Interviewer: The target is a DUF35 domain-containing protein from a Deltaproteobacteria bacterium, possibly just one domain of it, and the binder is an antibody Fv, numbered sequentially along each chain.

Target: MTGDRPEGDEPPAPEPVADRYYRGVISRVYYGSDSGTLRSEATGREYRFKFPFVEIVGPIPRVDGLREGMAVGFDLGWTSKGIRVTLIRVYD

Starting design: VH: QVQLVESGGGLVKPGGSLRLSCAASGFTISKAEMSWVRQAPGKGLEWVGRIMNEAGEVTTDYAAPVKGRFTFSRDDSKNTLYLQMSSLKTEDTALYYCTTNDPYNPRAKNGLAYWGQGTLVTVSS VL: DIQMTQSPSSLSASVGDRVTITCRASQSIDLLLNWYQQKPGKAPKFLIYAASRLAGGVPSRFRGSGSGTDFTLTISSLQPEDFATYYCQQVLEFPLTFGQGTKVEIK

How does it sit?

Designer: VL meets the target's Y22, R45 and Y47, all on strands, and loop residues R20, Y21, A42 and T43. CDR-L3 and CDR-H3 gather around target W78, while VH E54 hydrogen-bonds to target S80. These structures and all the binding outcomes are computed, not measured.

Interviewer: The first step combines VH R50K with VL D30N, L31S and L32F. Is predicted binding diminished?

Designer: Yes, it is expected to fall sharply. In CDR-L1, D30 hydrogen-bonds to target T43 and Y47, L31 lies against target Y22 and A42, and L32 against target Y22 and L76. VH R50, in CDR-H2, only grazes target W78. The variant has no reliable pose. Removing a charge and reshaping both leucines plausibly spoils the CDR-L1 fit, but no single substitution can be blamed.

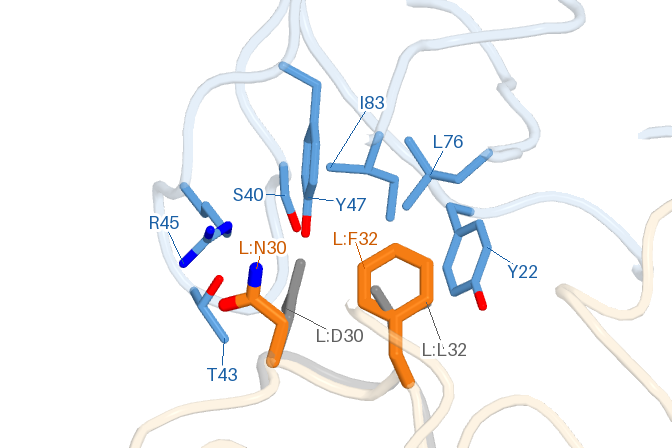
VL L32F and D30N laid onto the earlier pose near target Y22, T43, Y47 and L76, with old side chains gray, new ones orange and target residues blue. Each close-up shows one of several predicted models, with close polar atoms joined by dashes; the description keeps to bonds found in a majority of the models.

Interviewer: Would VL A50V with R53Y be predicted to bind more weakly than the running best, or more strongly?

Designer: More weakly, most likely. Both are in CDR-L2, where A50 rests on target Y22 and R53 hydrogen-bonds to the backbone of target R20 and Y21. The variant cannot be placed with confidence. Valine may crowd the ring, and tyrosine lacks arginine's flexible reach and multiple hydrogen-bond donors.

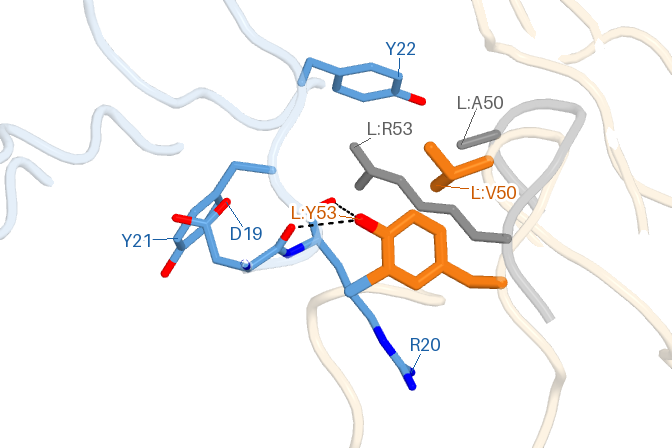
VL R53Y and A50V beside target D19, R20, Y21 and Y22.

Interviewer: Does VH N105D with VL L92S strengthen or weaken the complex?

Designer: It is predicted to weaken it greatly. VL L92, in CDR-L3, leans on target R45, whereas VH N105, in CDR-H3, has no lasting contact. No dependable pose emerges. Serine may be too small and polar to cover the arginine's aliphatic stem, though the new aspartate could also disturb CDR-H3.

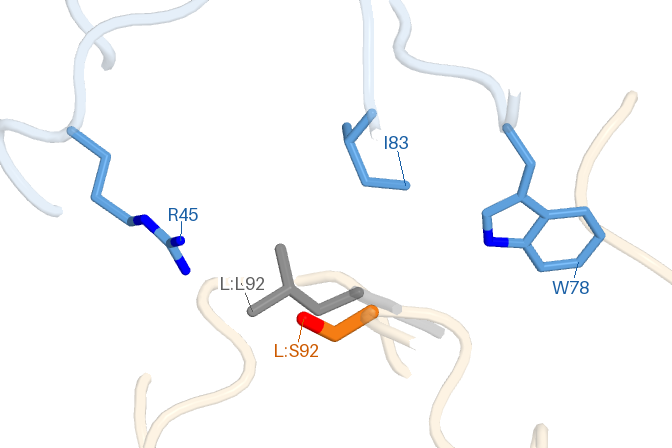
VL L92S with target R45, W78 and I83.

Interviewer: Should I worry that VH N110L with VL S28N, F94V and L96D might wreck binding?

Designer: No, the set is predicted to enhance it, and it becomes the running best. In CDR-H3, N110 touches target W78, and leucine extends that to G77. In CDR-L1, N28 brushes target T43 as well as the R45 that serine grazes. In CDR-L3, V94 loses steady contact with target W78 and D96 hardly reaches it, but the pose shifts and VH R50 and M52 settle against that ring. Leucine suits such a nonpolar patch, though the gain belongs to the whole set.

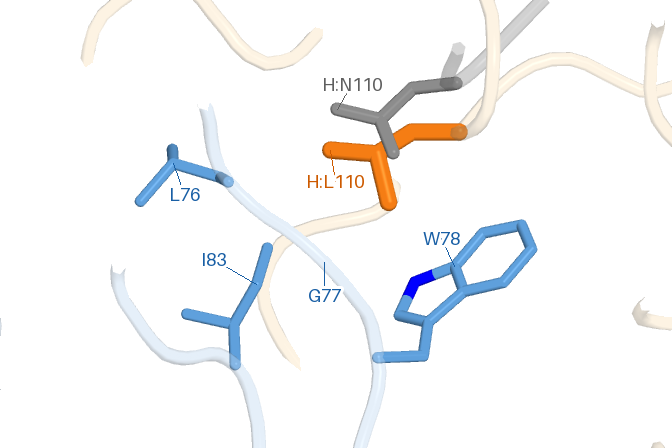
VH N110L with target L76, G77, W78 and I83.

Interviewer: Is binding diminished by VH L110F with VL D30S, L32F and D96A?

Designer: Yes, severely, by prediction. VL D30 now hydrogen-bonds to target S40, T43 and Y47 and lies against R45, a network that short, neutral serine is unlikely to sustain. The phenylalanines may overfill the leucine sites at target G77 and Y22, while VL D96 has little contact to lose. With no trustworthy pose, these remain inferences.

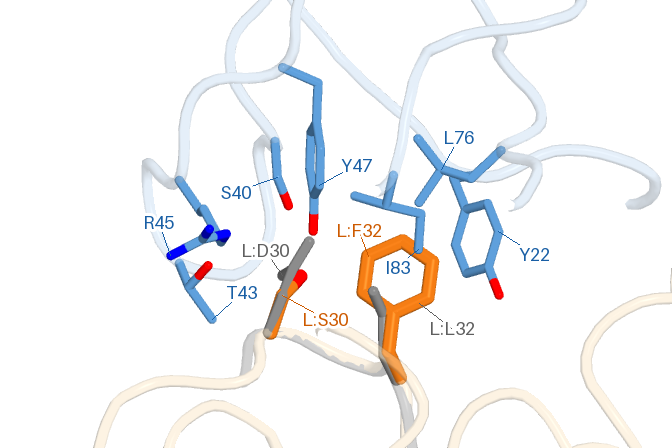
VL D30S and L32F laid onto the earlier pose near target Y22, S40, T43, Y47 and L76.

Interviewer: Would VH Y104I with VL D30K, L31F and R53K be expected to bind more weakly or more strongly?

Designer: Much more weakly, in all likelihood, and the binding geometry becomes uncertain. VL K30 puts a positive charge where aspartate accepts hydrogen bonds beside target R45. VL F31 adds bulk at target Y22 and A42, and VL K53 may not reproduce arginine's bonds to the backbone of target D19 and Y21. VH Y104, in CDR-H3, has no steady contact, so the VL changes are the likelier cause.

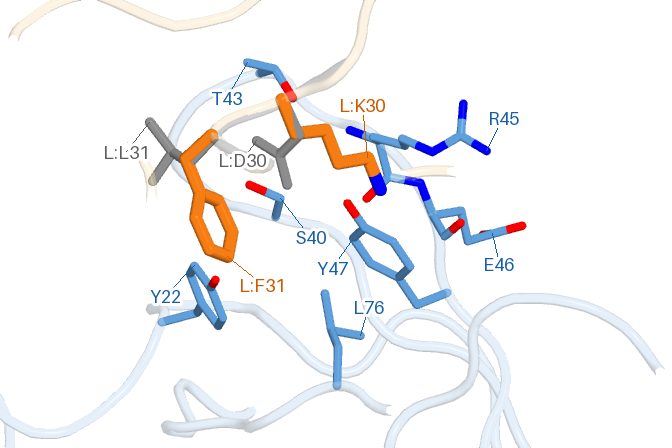
VL D30K and L31F laid onto the earlier pose near target Y22, T43, R45 and Y47.

Interviewer: Does VH E33L with VL D96L strengthen or weaken the complex?

Designer: Neither, the prediction says, so the running best stays. VH E33, in CDR-H1, and VL D96 only skim target W78, and both leucines pack against it. That looks like good chemistry for a tryptophan, yet the added contact brings no evident gain.

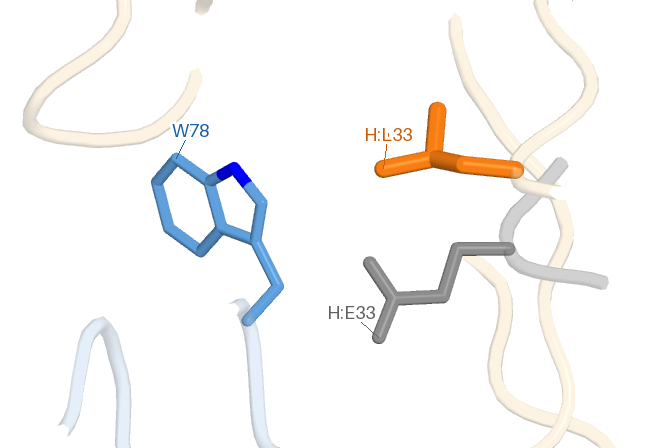
VH E33L beside target W78.

Interviewer: I'm worried VH L110Y with VL L32F might wreck binding. Should I be?

Designer: Yes, it is predicted to worsen drastically. Aromatic rings replace the leucines at target G77 and W78 and at target Y22 and L76, and no convincing pose remains. Both sites may be too tight for a ring. Every variant with VL L32F so far fares badly, but always alongside other substitutions.

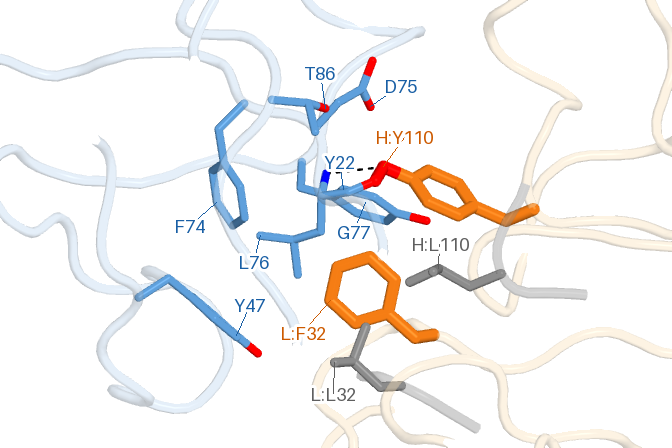
VL L32F and VH L110Y with target Y22, D75, L76 and G77.

Interviewer: Is binding diminished in the VH P106R and L110N variant?

Designer: Yes, a steep drop is expected, with no settled pose. P106 just touches target D75, so arginine might seem a natural partner, but the proline may hold CDR-H3 in shape. Asparagine gives up leucine's nonpolar surface at target G77 and W78. The starting design does dock with VH N110, so that reversal may not be the whole story.

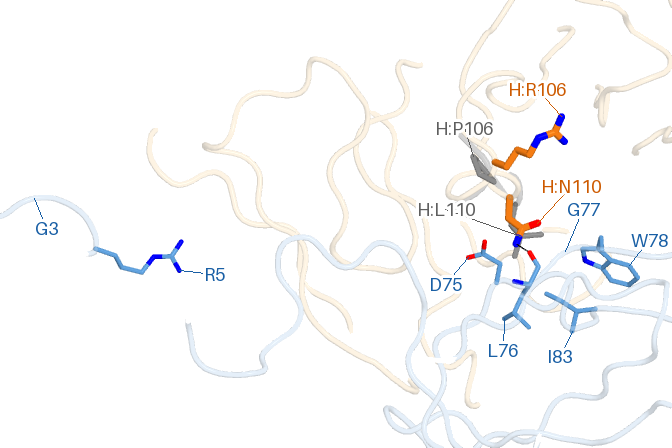
VH L110N and P106R with target D75, L76, G77 and W78.

Interviewer: Would VH E33L with VL N28S be predicted to bind more weakly or more strongly?

Designer: Probably more weakly. VH L33 again packs against target W78, while VL S28 keeps a faint touch on target T43 but loses R45. Asparagine may help at this edge, or VH L33 may carry a cost. Such small contact changes don't settle it.

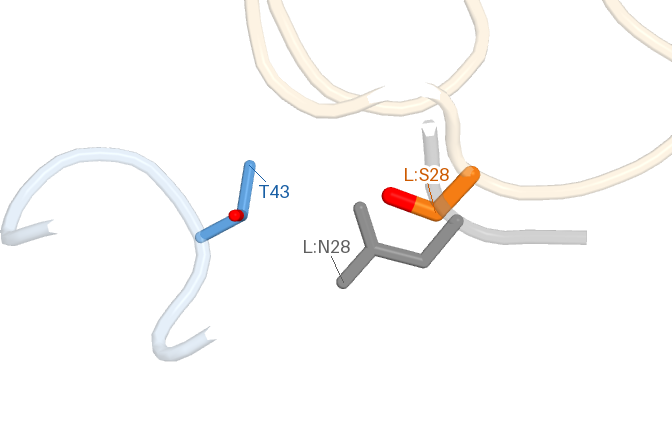
VL N28S beside target T43.

Interviewer: Do VH E33N and Y104H with VL N28R and V91T strengthen or weaken the complex?

Designer: They weaken it, as modelled. VH N33 gains contact with target W78, and VL T91, in CDR-L3, adds a hydrogen bond to valine's packing there. VH H104 stays off the target, and VL R28 loses asparagine's light contacts. The pose also shifts, parting VL L31 from target A42 and VL L32 from target Y22. Those losses may outweigh the new bond.

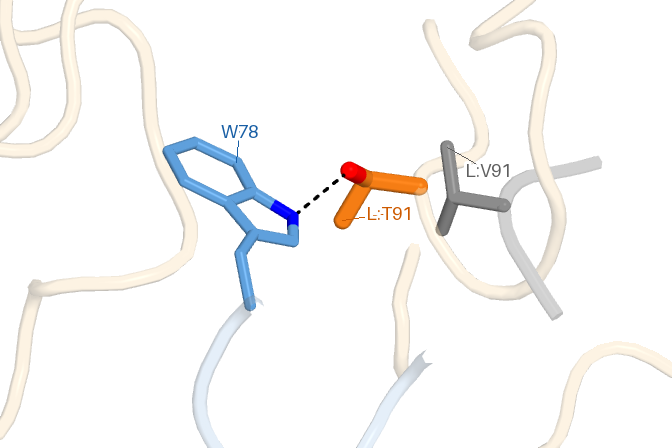
VL V91T beside target W78.

Interviewer: Should I worry about what VH Y104F with G111D does to binding?

Designer: No, it is expected to improve, and this becomes the running best. Position 104 has no steady contact before or after, and D111 loses glycine's slight touch on target W78. Elsewhere in CDR-H3, though, R107 leaves target R20, packs against target D75 and L87, and forms a salt bridge with D75. The pair may act indirectly, by shaping the loop.

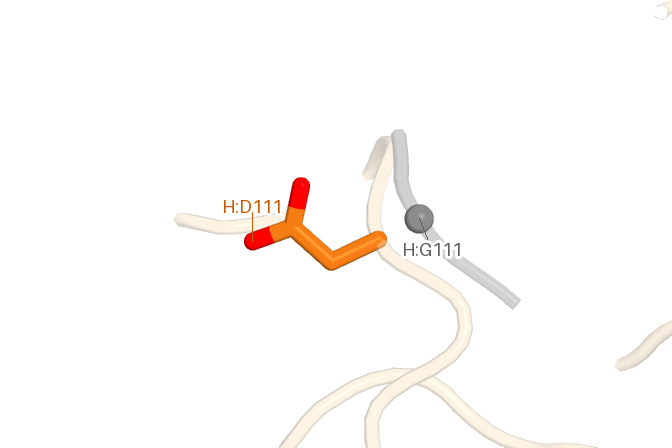
VH G111D, with no target residue close enough to be drawn.

Interviewer: Is binding diminished by VH E33L with VL V94F?

Designer: Yes, it is expected to decline. VL V94 by now packs against target W78, as does the phenylalanine. VH L33 goes from glutamate's lack of steady contact to grazing that ring. VH M52 gains target T79, while VH K109 loses target G77. These exchanges don't clearly explain the decline.

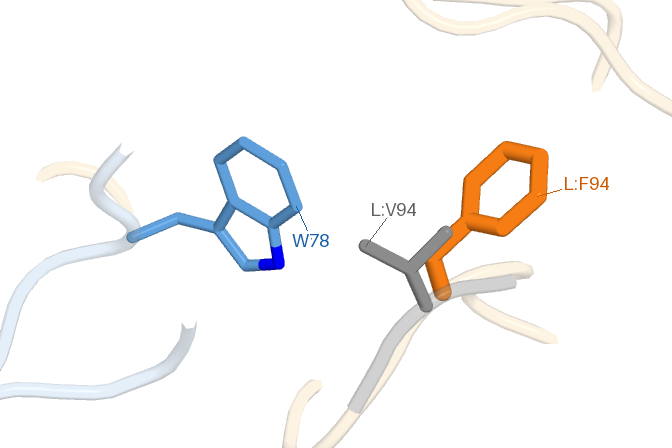
VL V94F beside target W78.

Interviewer: On this running best, would VH E33L with VL D96L be expected to bind more weakly or more strongly?

Designer: More weakly, most likely. Both leucines improve on the acids' contact with target W78, and VH M52 reaches target T79, but VH A55 loses target F53 and VH K109 loses target G77. The pair is roughly neutral on the earlier design, so its effect seems to depend on the neighboring CDR-H3.

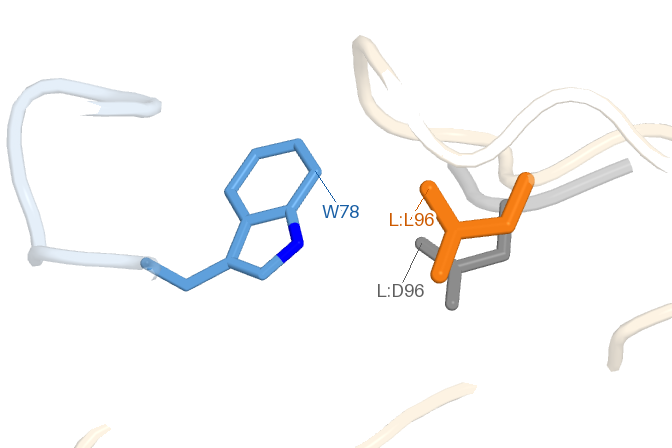
VL D96L beside target W78.

Interviewer: Does VL V94F with D96L strengthen or weaken the complex?

Designer: It is predicted to strengthen it, giving a new running best with both starting residues restored. F94 packs against target W78 as valine does, and L96, like aspartate, only grazes it. Elsewhere, the VL V91 backbone hydrogen-bonds to target W78, VL L92 gains target I83, and VL D30 packs against target Y47, while VH R50 and A55 lose target W78 and F53. A more hydrophobic CDR-L3 may seat VL better. Each substitution loses ground when paired with VH E33L instead, which suggests that VH L33 is a liability or that these two need each other.

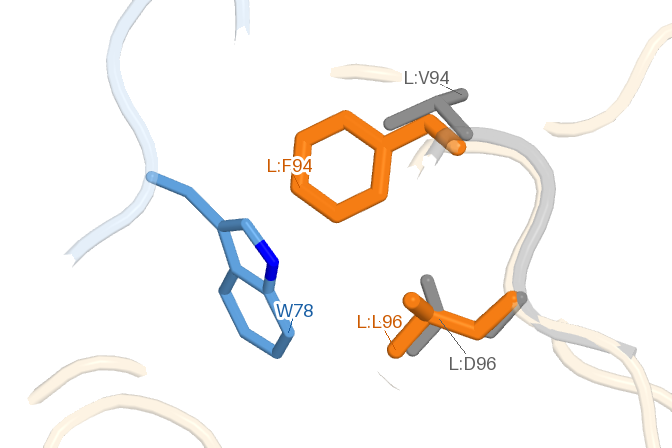
VL V94F and D96L at target W78, with the old binder laid onto the new pose.

Interviewer: Should I be worried about VH N105L with VL L92K?

Designer: Yes, binding is predicted to be far worse, and the pose is no longer credible. VL L92 sits against target R45 and I83, where lysine would bring like charges together. As with serine, a polar residue replaces a useful leucine. Both variants also change VH N105, however, which may matter despite its lack of steady contact.

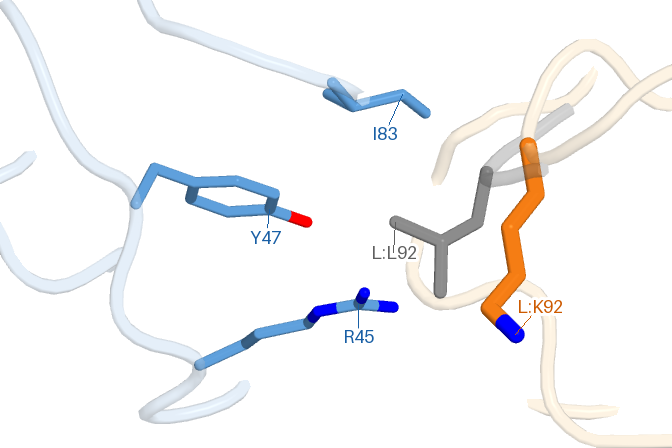
VL L92K with target R45, Y47 and I83.

Interviewer: Which design is best overall?

Designer: The one carrying VH Y104F, N110L and G111D with VL S28N. Its modelled interface is confident, and it is predicted to bind far better than the start.

Final design: VH: QVQLVESGGGLVKPGGSLRLSCAASGFTISKAEMSWVRQAPGKGLEWVGRIMNEAGEVTTDYAAPVKGRFTFSRDDSKNTLYLQMSSLKTEDTALYYCTTNDPFNPRAKLDLAYWGQGTLVTVSS VL: DIQMTQSPSSLSASVGDRVTITCRASQNIDLLLNWYQQKPGKAPKFLIYAASRLAGGVPSRFRGSGSGTDFTLTISSLQPEDFATYYCQQVLEFPLTFGQGTKVEIK

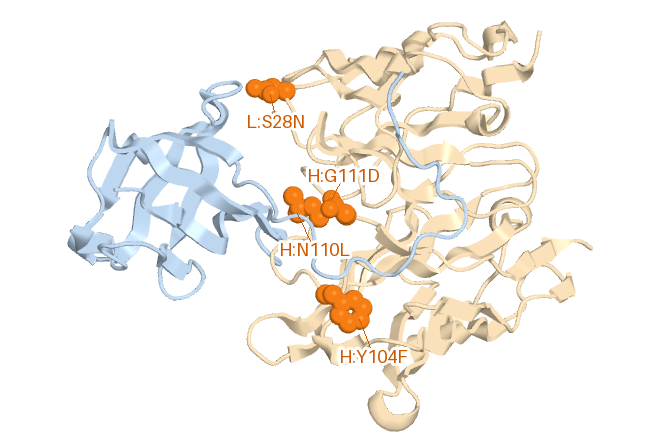
The final complex, with the target pale blue, the binder pale orange and side chains that differ from the start as orange spheres.

Interviewer: So what does this target want from a binder?

Designer: The predictions favor well-fitted nonpolar side chains with polar anchors around them. That means leucine at VH 110 against target L76, G77, W78 and I83, phenylalanine at VL 94 on target W78 together with VL L96, and leucine at VL 92 over target R45 and I83. Target Y22 is covered by VL L31, L32 and the small A50.

The favored anchors are VL D30 at target S40, T43 and Y47, VL R53 at the backbone of target R20 and Y21, and VH R107 at target D75, apparently helped by VH F104 and D111 together. VH E54 also bonds to target S80, and the VL V91 backbone to target W78.

The predictions argue against aromatics at VL 32 or VH 110, polar residues at VL 92, and giving up VL D30, VL R53 or VH P106, though all of that comes from combined substitutions. They also show no reward for simply adding contact with target W78 through VH 33.